Engineer: The target is the N-terminal domain of a bacterial PadR-type transcription regulator, and the binder is an antibody Fv. Which sequences do we start from?

Analyst: Target sequence: MASPDALRGHVDAMLLSVLADGPVHGYGAIERIRERSDGALDFPSGTVYPALKRLEGRGLIEGEWASSGRSKRVYRLTPAGTRALADERSDWAATSTVISRVLGAARA
Starting design, heavy then light chain: VH: EVQLQQSGAELARPGASVKLSCKASGYTSTYFIMQWVKQRPGQGLEWIGAIGFRYGNTRYIQNFKGKATLTADKSSSTAYMQLSSLASEDSAVYYCARRDYGSPGIGLIYWGQGTSVTVSS VL: DIVMTQSPASLSMAIGEKVTIRCITSTDIRFVLNWYQQKPGEPPKLLISETDDLEPGVPSRFSSSGYGTDFVFTIENMLSEDVADYYCLQGLGGRYTFGGGTKLEIK

Structure prediction before any mutation:
Amino acid sequence: MASPDALRGHVDAMLLSVLADGPVHGYGAIERIRERSDGALDFPSGTVYPALKRLEGRGLIEGEWASSGRSKRVYRLTPAGTRALADERSDWAATSTVISRVLGAARA
Amino acid sequence: EVQLQQSGAELARPGASVKLSCKASGYTSTYFIMQWVKQRPGQGLEWIGAIGFRYGNTRYIQNFKGKATLTADKSSSTAYMQLSSLASEDSAVYYCARRDYGSPGIGLIYWGQGTSVTVSS
Amino acid sequence: DIVMTQSPASLSMAIGEKVTIRCITSTDIRFVLNWYQQKPGEPPKLLISETDDLEPGVPSRFSSSGYGTDFVFTIENMLSEDVADYYCLQGLGGRYTFGGGTKLEIK
């Protein structure tokens, strides 16, 4: 399966996708990505938390501190994040088709 | 509601193999990884490893590489663990467990009832 | 793999007393630590997730705190139904590690 390094450029879109399944903190998002990838993707927190900060700075997600946890920030998609996720899905569909044609993986 | 039903107790001789099963039901999503946990009599809990149902990707703690082999059958929602070259230290209760994908936490919420394995000569 | 050092290994307490159990990790796990209760013949039951979030139905006399490598689990006003084994667990990186457990008994 693909390594985390090969997929690091796509982590923002993956985070948006798992946040569409409901609010979660960063370690929960890592676990959702792991479960969706059948254990293939094991992003470290050092990759995921900067991505969450980036997405929050762009207004695509918003965070709230858990009631007792000044260290636990729970994230959710904003309306802009939902739109961005739709765009990412469309872009991936187009990109994967083009790459598959060049690699010869698409059916004739 | 998710339920994990494990296979019945096993009695085996040293050097033999046994294959334990864990069937998941009440599940509405295909996004899950099954965890396996060992507990020897009067001792603590020890994580063995995990298996994903879609592609069969596995992960093991070092102690169990070569001892445990995890497989899964997506069509029946059943995970399997084969224990090979059984010895007395393999006598234990074995649990399957998993988290709830939609839960914000990473805790193992769903547990099977456990399968007892007894290795005796 | 992350080593979890749980103490004490056993503890005898009178009803009404405060129970304190500690869990020390070999590396920084931030807040990603869970506490389980296990009664004889039963699988473990999750009590507290992510350091301090009580699971539904868990009495408020249970609590936990900590961050990084040092965590504390507390039962205020111990009751006879609290007799059980207790375990800390971390699952960072999809690799789970339990502490050695604490056997809690009534004095």
Numbering runs sequentially along each chain shown. Binder residues carry H: or L:, and residues without a prefix belong to the target. Everything here, structures and outcomes alike, is computed from a model's score of the interface; nothing is measured.

Engineer: What does the site look like?

Analyst: It is mostly helix and loop, and heavily charged. In the starting model, the second heavy-chain loop gathers around D38, with H:R59 in a salt bridge to D42. The third reaches D21, R32 and E35. The light chain covers Y27 and H25, and its acids face K72.

Engineer: The first design pairs H:G52→A with L:D53→E. H:G52 lies near D38 with hardly any contact, while L:D53 forms a salt bridge with K72. What happens?

Analyst: Computed binding goes down by a large margin, so the starting design stays the best so far. The model gives no trustworthy placement, which leaves no new contacts to read. Glutamate keeps the charge but is longer, and the pairing hides which substitution does the harm.

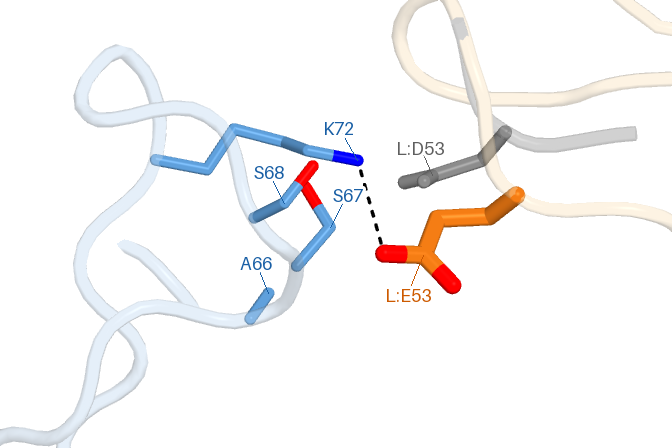
Close-up of L:D53→E, with the old side chain gray, the new one orange and target residues A66, S67, S68 and K72 blue. The close-ups each come from a single predicted structure, whose polar contacts are dashed; a bond that most other predictions lack is treated as absent in the text.

Engineer: Next is L:V32→W alone. The valine, in the first light-chain loop, packs against Y27. Does a large aromatic ring suit that spot?

Analyst: Not in the prediction, where it comes out far behind and is set aside. The pose is again too uncertain to interpret. Tryptophan is much bulkier than valine, so crowding near Y27 is a plausible cause.

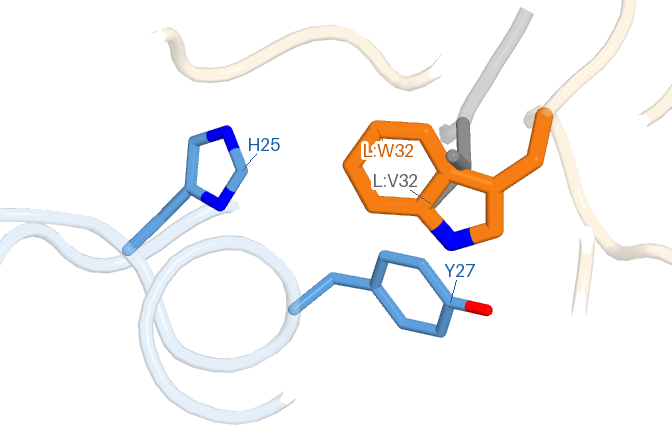
Close-up of L:V32→W near target residues H25 and Y27.

Engineer: Now H:N57→D, in the second heavy-chain loop. The asparagine side chain hydrogen-bonds to the backbone of D38. How does aspartate do?

Analyst: It comes out behind, plainly though not drastically, and the best design so far is unchanged. The old hydrogen bond is gone, and the new acid sits close to D38. Two negative charges side by side probably repel.

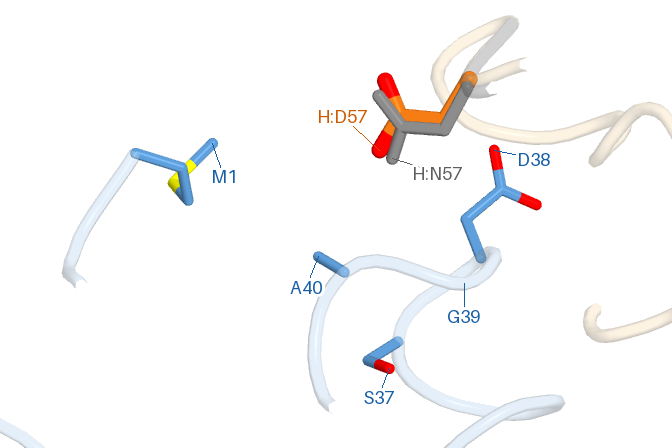
Close-up of H:N57→D with target residues M1, S37, D38, G39 and A40.

Engineer: Then two charged residues go at once: H:R99→M and L:D52→Y. H:R99 packs on E31 and E35 and forms a salt bridge with E35; L:D52 forms one with K72.

Analyst: Computed binding drops sharply, and neither substitution is kept. No reliable pose comes back. Each change removes a charge that faces its opposite, which likely hurts, but the two effects can't be separated.

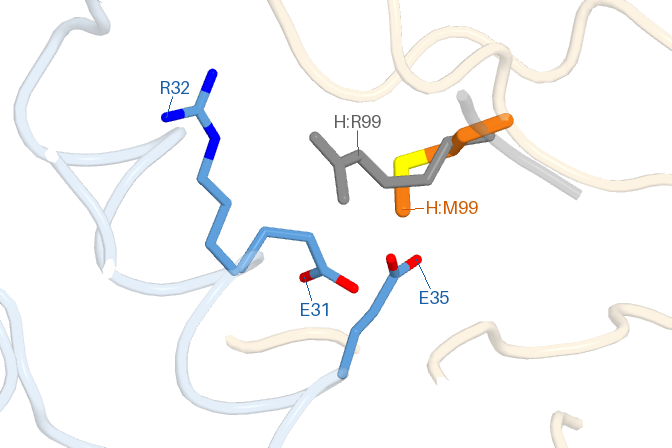
Close-up of H:R99→M, laid onto the earlier design's pose, with target residues E31, R32 and E35.

Engineer: Back to the asparagine near D38, this time as H:N57→E. Does a longer acid change the picture?

Analyst: It too falls behind in the prediction, by a plain margin, so H:N57 remains. Glutamate packs on M1 and D38, and its backbone hydrogen-bonds to D38, but the side chain's bond to the D38 backbone is lost. As with aspartate, a negative charge seems a poor match for this acidic spot.

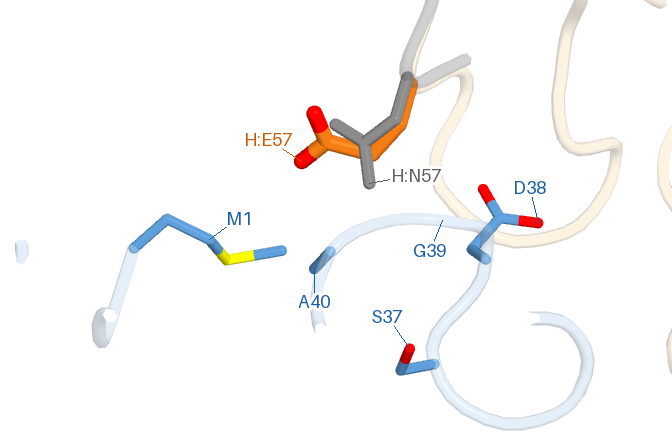
Close-up of H:N57→E with target residues M1, S37, D38, G39 and A40.

Engineer: The next design has three substitutions: H:P104→M + L:F31→Q + L:D52→R. The proline's backbone bonds to H25, the phenylalanine packs on H25, Y27, S71 and K72, and the aspartate pairs with K72.

Analyst: It lands far behind and is dropped. With no dependable pose, the new contacts are unknown. Arginine would put positive charge opposite K72, a likely penalty, though the other two changes may share the blame.

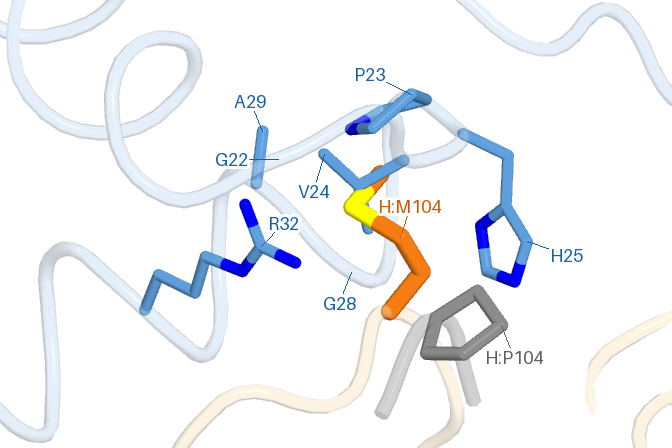
Close-up of H:P104→M, laid onto the earlier design's pose, with target residues G22, P23, V24, H25, G28, A29 and R32.

Engineer: L:R30→E reverses a charge in the first light-chain loop. The arginine hydrogen-bonds to Y27 and packs on it.

Analyst: Computed binding barely moves, and the best design so far is left as it was. Glutamate gives up Y27 and hydrogen-bonds to Y49 instead. One tyrosine contact replaces another, which may be why the result is nearly even.

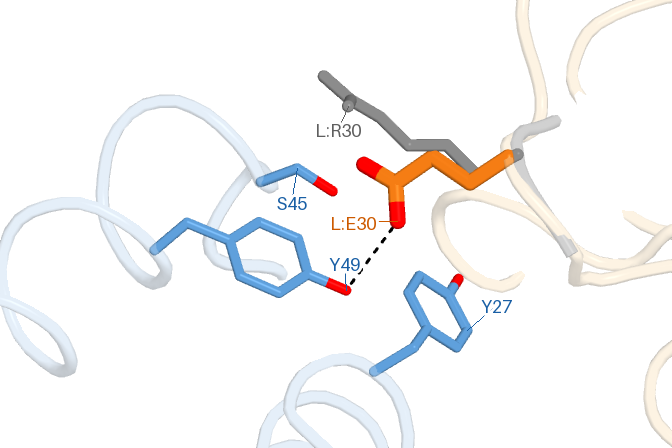
Close-up of L:R30→E with target residues Y27, S45 and Y49.

Engineer: Now H:R54→N + H:P104→Q. The H:R54 side chain hydrogen-bonds to the backbone of R36, while its own backbone bonds to D38 and it packs there. H:P104 has only its backbone bond to H25.

Analyst: This design comes out ahead, and both substitutions are carried forward. H:N54 loses the R36 bond but keeps its D38 contacts. H:Q104 keeps the H25 bond and also packs on P23, and the backbone of H:S103 now bonds to R32. Glutamine's longer side chain may help, but the pair was not tested separately.

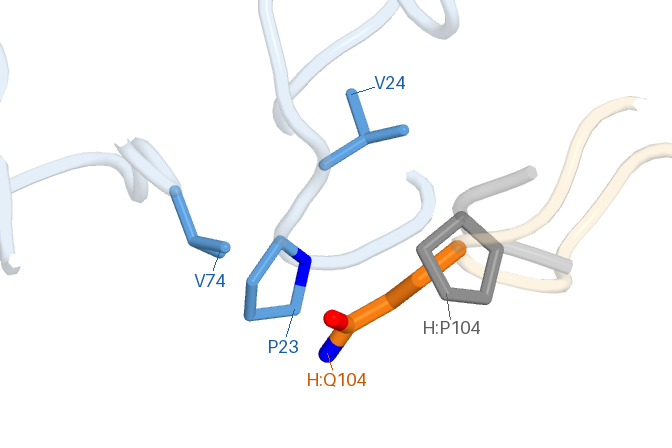
Close-up of H:P104→Q with target residues P23, V24 and V74.

Engineer: On that new background come H:Y31→T and H:R99→K. H:Y31 packs on R36. H:R99 packs on E31 and E35, with its salt bridge to E35 and R32 close by.

Analyst: Computed binding goes down plainly, so both original residues stay. H:T31 still touches R36, and H:K99 keeps the salt bridge but loses E31. Around Y27, H:I106 and the backbones of L:G91 and L:G93 gain contacts, while L:R30 and L:F31 lose their packing. Threonine is smaller and has no aromatic ring, which may weaken the contact with R36.

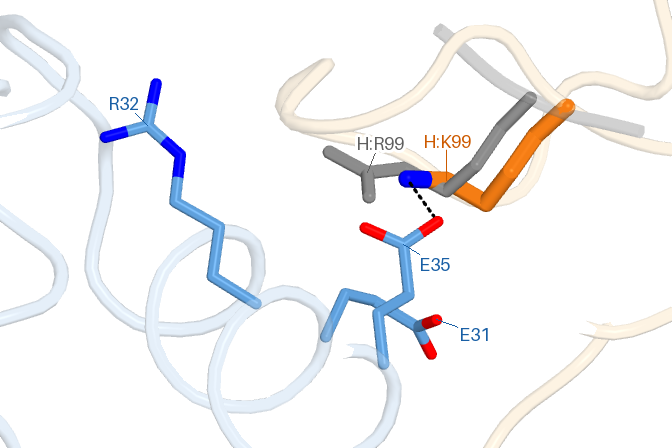
Close-up of H:R99→K with target residues E31, R32 and E35.

Engineer: Three neighbors in the second heavy-chain loop change next: H:F53→K + H:N54→T + H:G56→R. All three bond to D38 through their backbones, and H:N54 packs on it as well.

Analyst: The prediction is a near tie, and the substitutions are not adopted. All those contacts with D38 survive. Nearby, H:N57 trades a backbone bond to D38 for packing on G39, H:R59 loses its bond to the G39 backbone, and L:E50 gains one to H25. Because the loop holds D38 largely through its own backbone, side chains here may matter less.

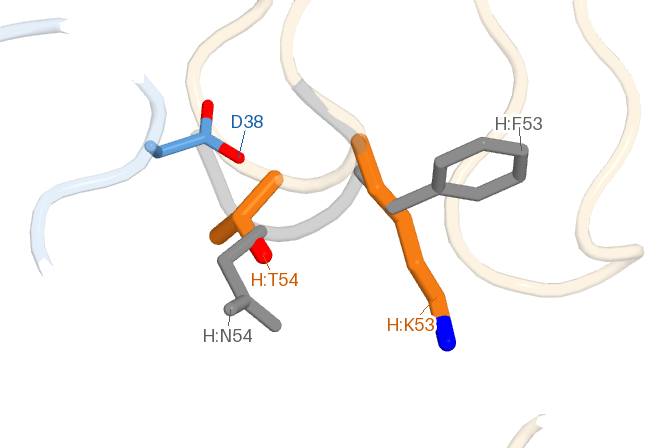
Close-up of H:F53→K and H:N54→T with target residue D38.

Engineer: What about H:R59→T + H:R99→E + L:V32→G? H:R59 pairs with D42 and bonds to the G39 backbone, H:R99 pairs with E35, and L:V32 packs on Y27.

Analyst: It comes out far behind, and none of the three is retained. The model offers no confident arrangement. Glutamate at H:99 would place an acid opposite E31 and E35, a likely source of repulsion, but the other two losses could also contribute.

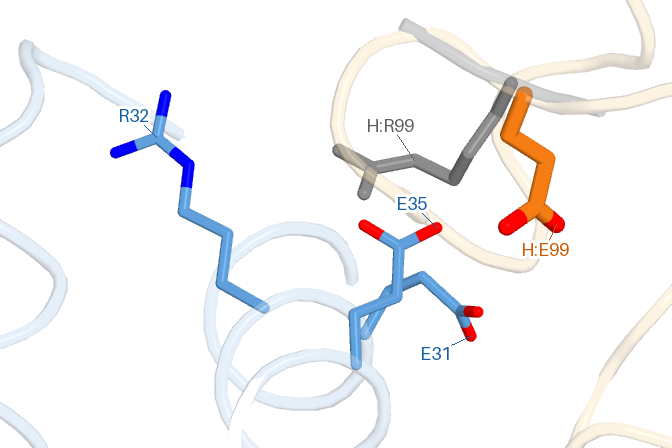
Close-up of H:R99→E, laid onto the earlier design's pose, with target residues E31, R32 and E35.

Engineer: The next set is H:I33→L + L:R30→E + L:G93→N. H:I33 packs on R34 and E35, L:R30 packs on Y27, and L:G93 has only slight contact with R34 and D42.

Analyst: Computed binding goes up plainly, and all three are carried forward. H:L33 packs on R34, D38 and G39. L:E30 hydrogen-bonds to Y49, the backbone of L:N93 bonds to Y27, and H:I106 reaches Y27, while H:Y101 loses its packing on E35. Leucine's different shape may suit the D38 and G39 side, but the gain belongs to the set. L:R30→E alone made little difference earlier, on a different background.

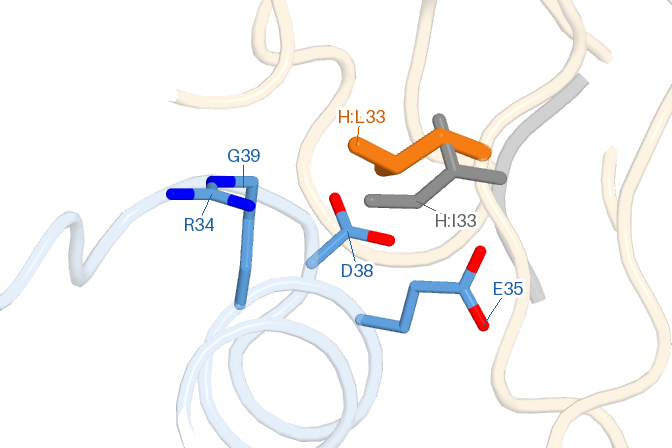
Close-up of H:I33→L with target residues R34, E35, D38 and G39.

Engineer: L:I29→L comes alone. The isoleucine has no steady contact with the target, so can it matter?

Analyst: It does in the prediction: the design comes out plainly ahead, and L:L29 is kept. The leucine doesn't touch the target either. L:E30 now bonds to and packs on Y27 rather than bonding to Y49, while H:I106 and L:N93 lose their Y27 contacts. That mixed exchange doesn't explain the gain; an indirect effect on the loop's shape is possible.

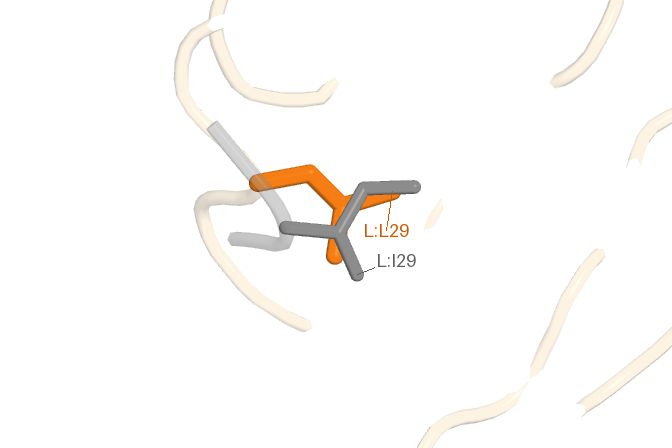
Close-up of L:I29→L, with no target residue close enough to be drawn.

Engineer: Now H:L33→W + H:G52→S + H:Q104→A. The leucine packs on R34, D38 and G39, the glycine hardly meets D38, and the glutamine packs on P23 with its backbone bonded to H25.

Analyst: Computed binding falls a long way, and the best design so far stands. Some contacts do appear: H:W33 packs on E35 and D38, H:S52 and H:N57 bond to D38, H:A104 packs on V24 and keeps the H25 bond, and H:Y101 packs on E35. But H:F53 and H:N54 lose their backbone bonds to D38. Tryptophan's bulk may disturb that loop, though the three changes can't be told apart.

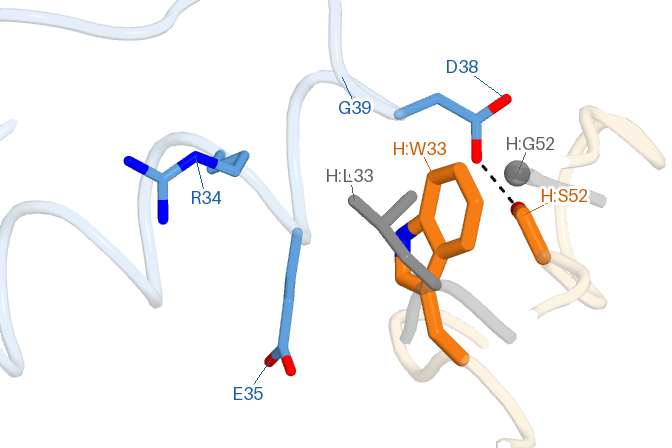
Close-up of H:L33→W and H:G52→S with target residues R34, E35, D38 and G39.

Engineer: And H:Y31→R + H:G52→E + H:R99→K? The tyrosine packs on E35 and R36, the glycine sits by D38, and the arginine packs on E31 and E35 and pairs with E35.

Analyst: Far behind again, so nothing is carried forward. H:R31 gains a salt bridge with D38 and a bond to the R36 backbone, and H:K99 still pairs with E35. Yet H:L33 loses D38 and G39, and H:F53 loses its backbone bond to D38. H:E52 puts an acid beside D38, the likeliest problem, though not an isolated one.

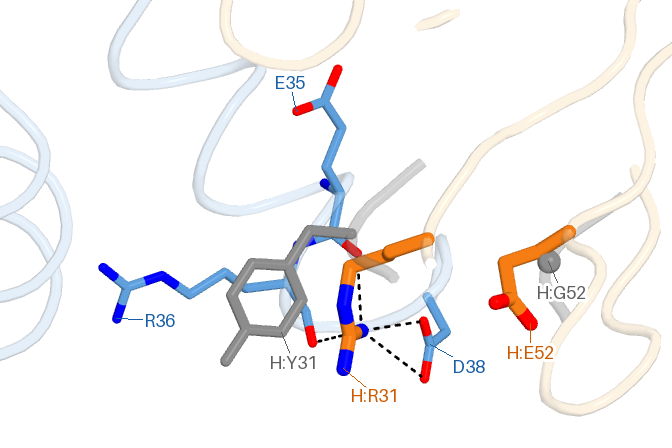
Close-up of H:Y31→R and H:G52→E with target residues E35, R36 and D38.

Engineer: So which design finishes as the overall best?

Analyst: The one that gained L:I29→L. It also carries H:I33→L, H:R54→N, H:P104→Q, L:R30→E and L:G93→N, and it is predicted to bind far better than the starting design.
Final design, heavy then light chain: VH: EVQLQQSGAELARPGASVKLSCKASGYTSTYFLMQWVKQRPGQGLEWIGAIGFNYGNTRYIQNFKGKATLTADKSSSTAYMQLSSLASEDSAVYYCARRDYGSQGIGLIYWGQGTSVTVSS VL: DIVMTQSPASLSMAIGEKVTIRCITSTDLEFVLNWYQQKPGEPPKLLISETDDLEPGVPSRFSSSGYGTDFVFTIENMLSEDVADYYCLQGLNGRYTFGGGTKLEIK

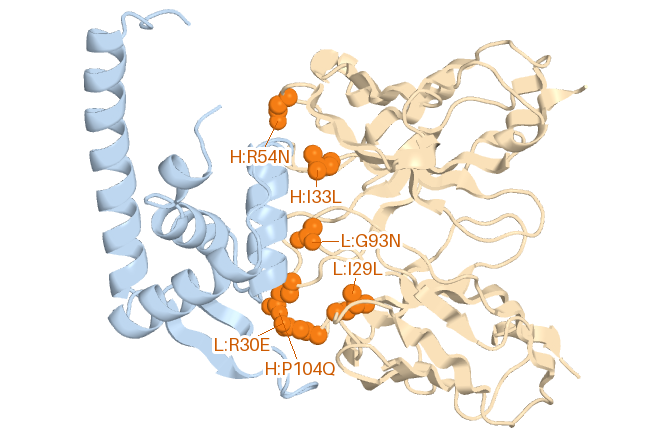
The whole final complex, target pale blue and binder pale orange, with the side chains that differ from the start as orange spheres.

Engineer: What does this target want from a binder?

Analyst: The predictions favor a second heavy-chain loop that holds D38 through its backbone, with a neutral, polar asparagine at H:57; both acids tested there alone fall behind. H:52 is best left as glycine, though each replacement came with other changes. H:99 favors arginine facing E31 and E35, and H:31 favors tyrosine by R36, again judged from combined designs. Leucine at H:33 and glutamine at H:104 belong to sets that gained.

On the light chain, a modest, nonpolar valine at L:32 suits Y27, and tryptophan is clearly disfavored. Acids at L:52 and L:53 match K72, and L:F31 covers the surface between them and Y27, but only grouped changes tested these three. L:30 tolerates either charge, and leucine at L:29 helps for reasons the contacts don't show. Above all, avoid adding acids beside D38, and be wary of bulk where the fit is already close.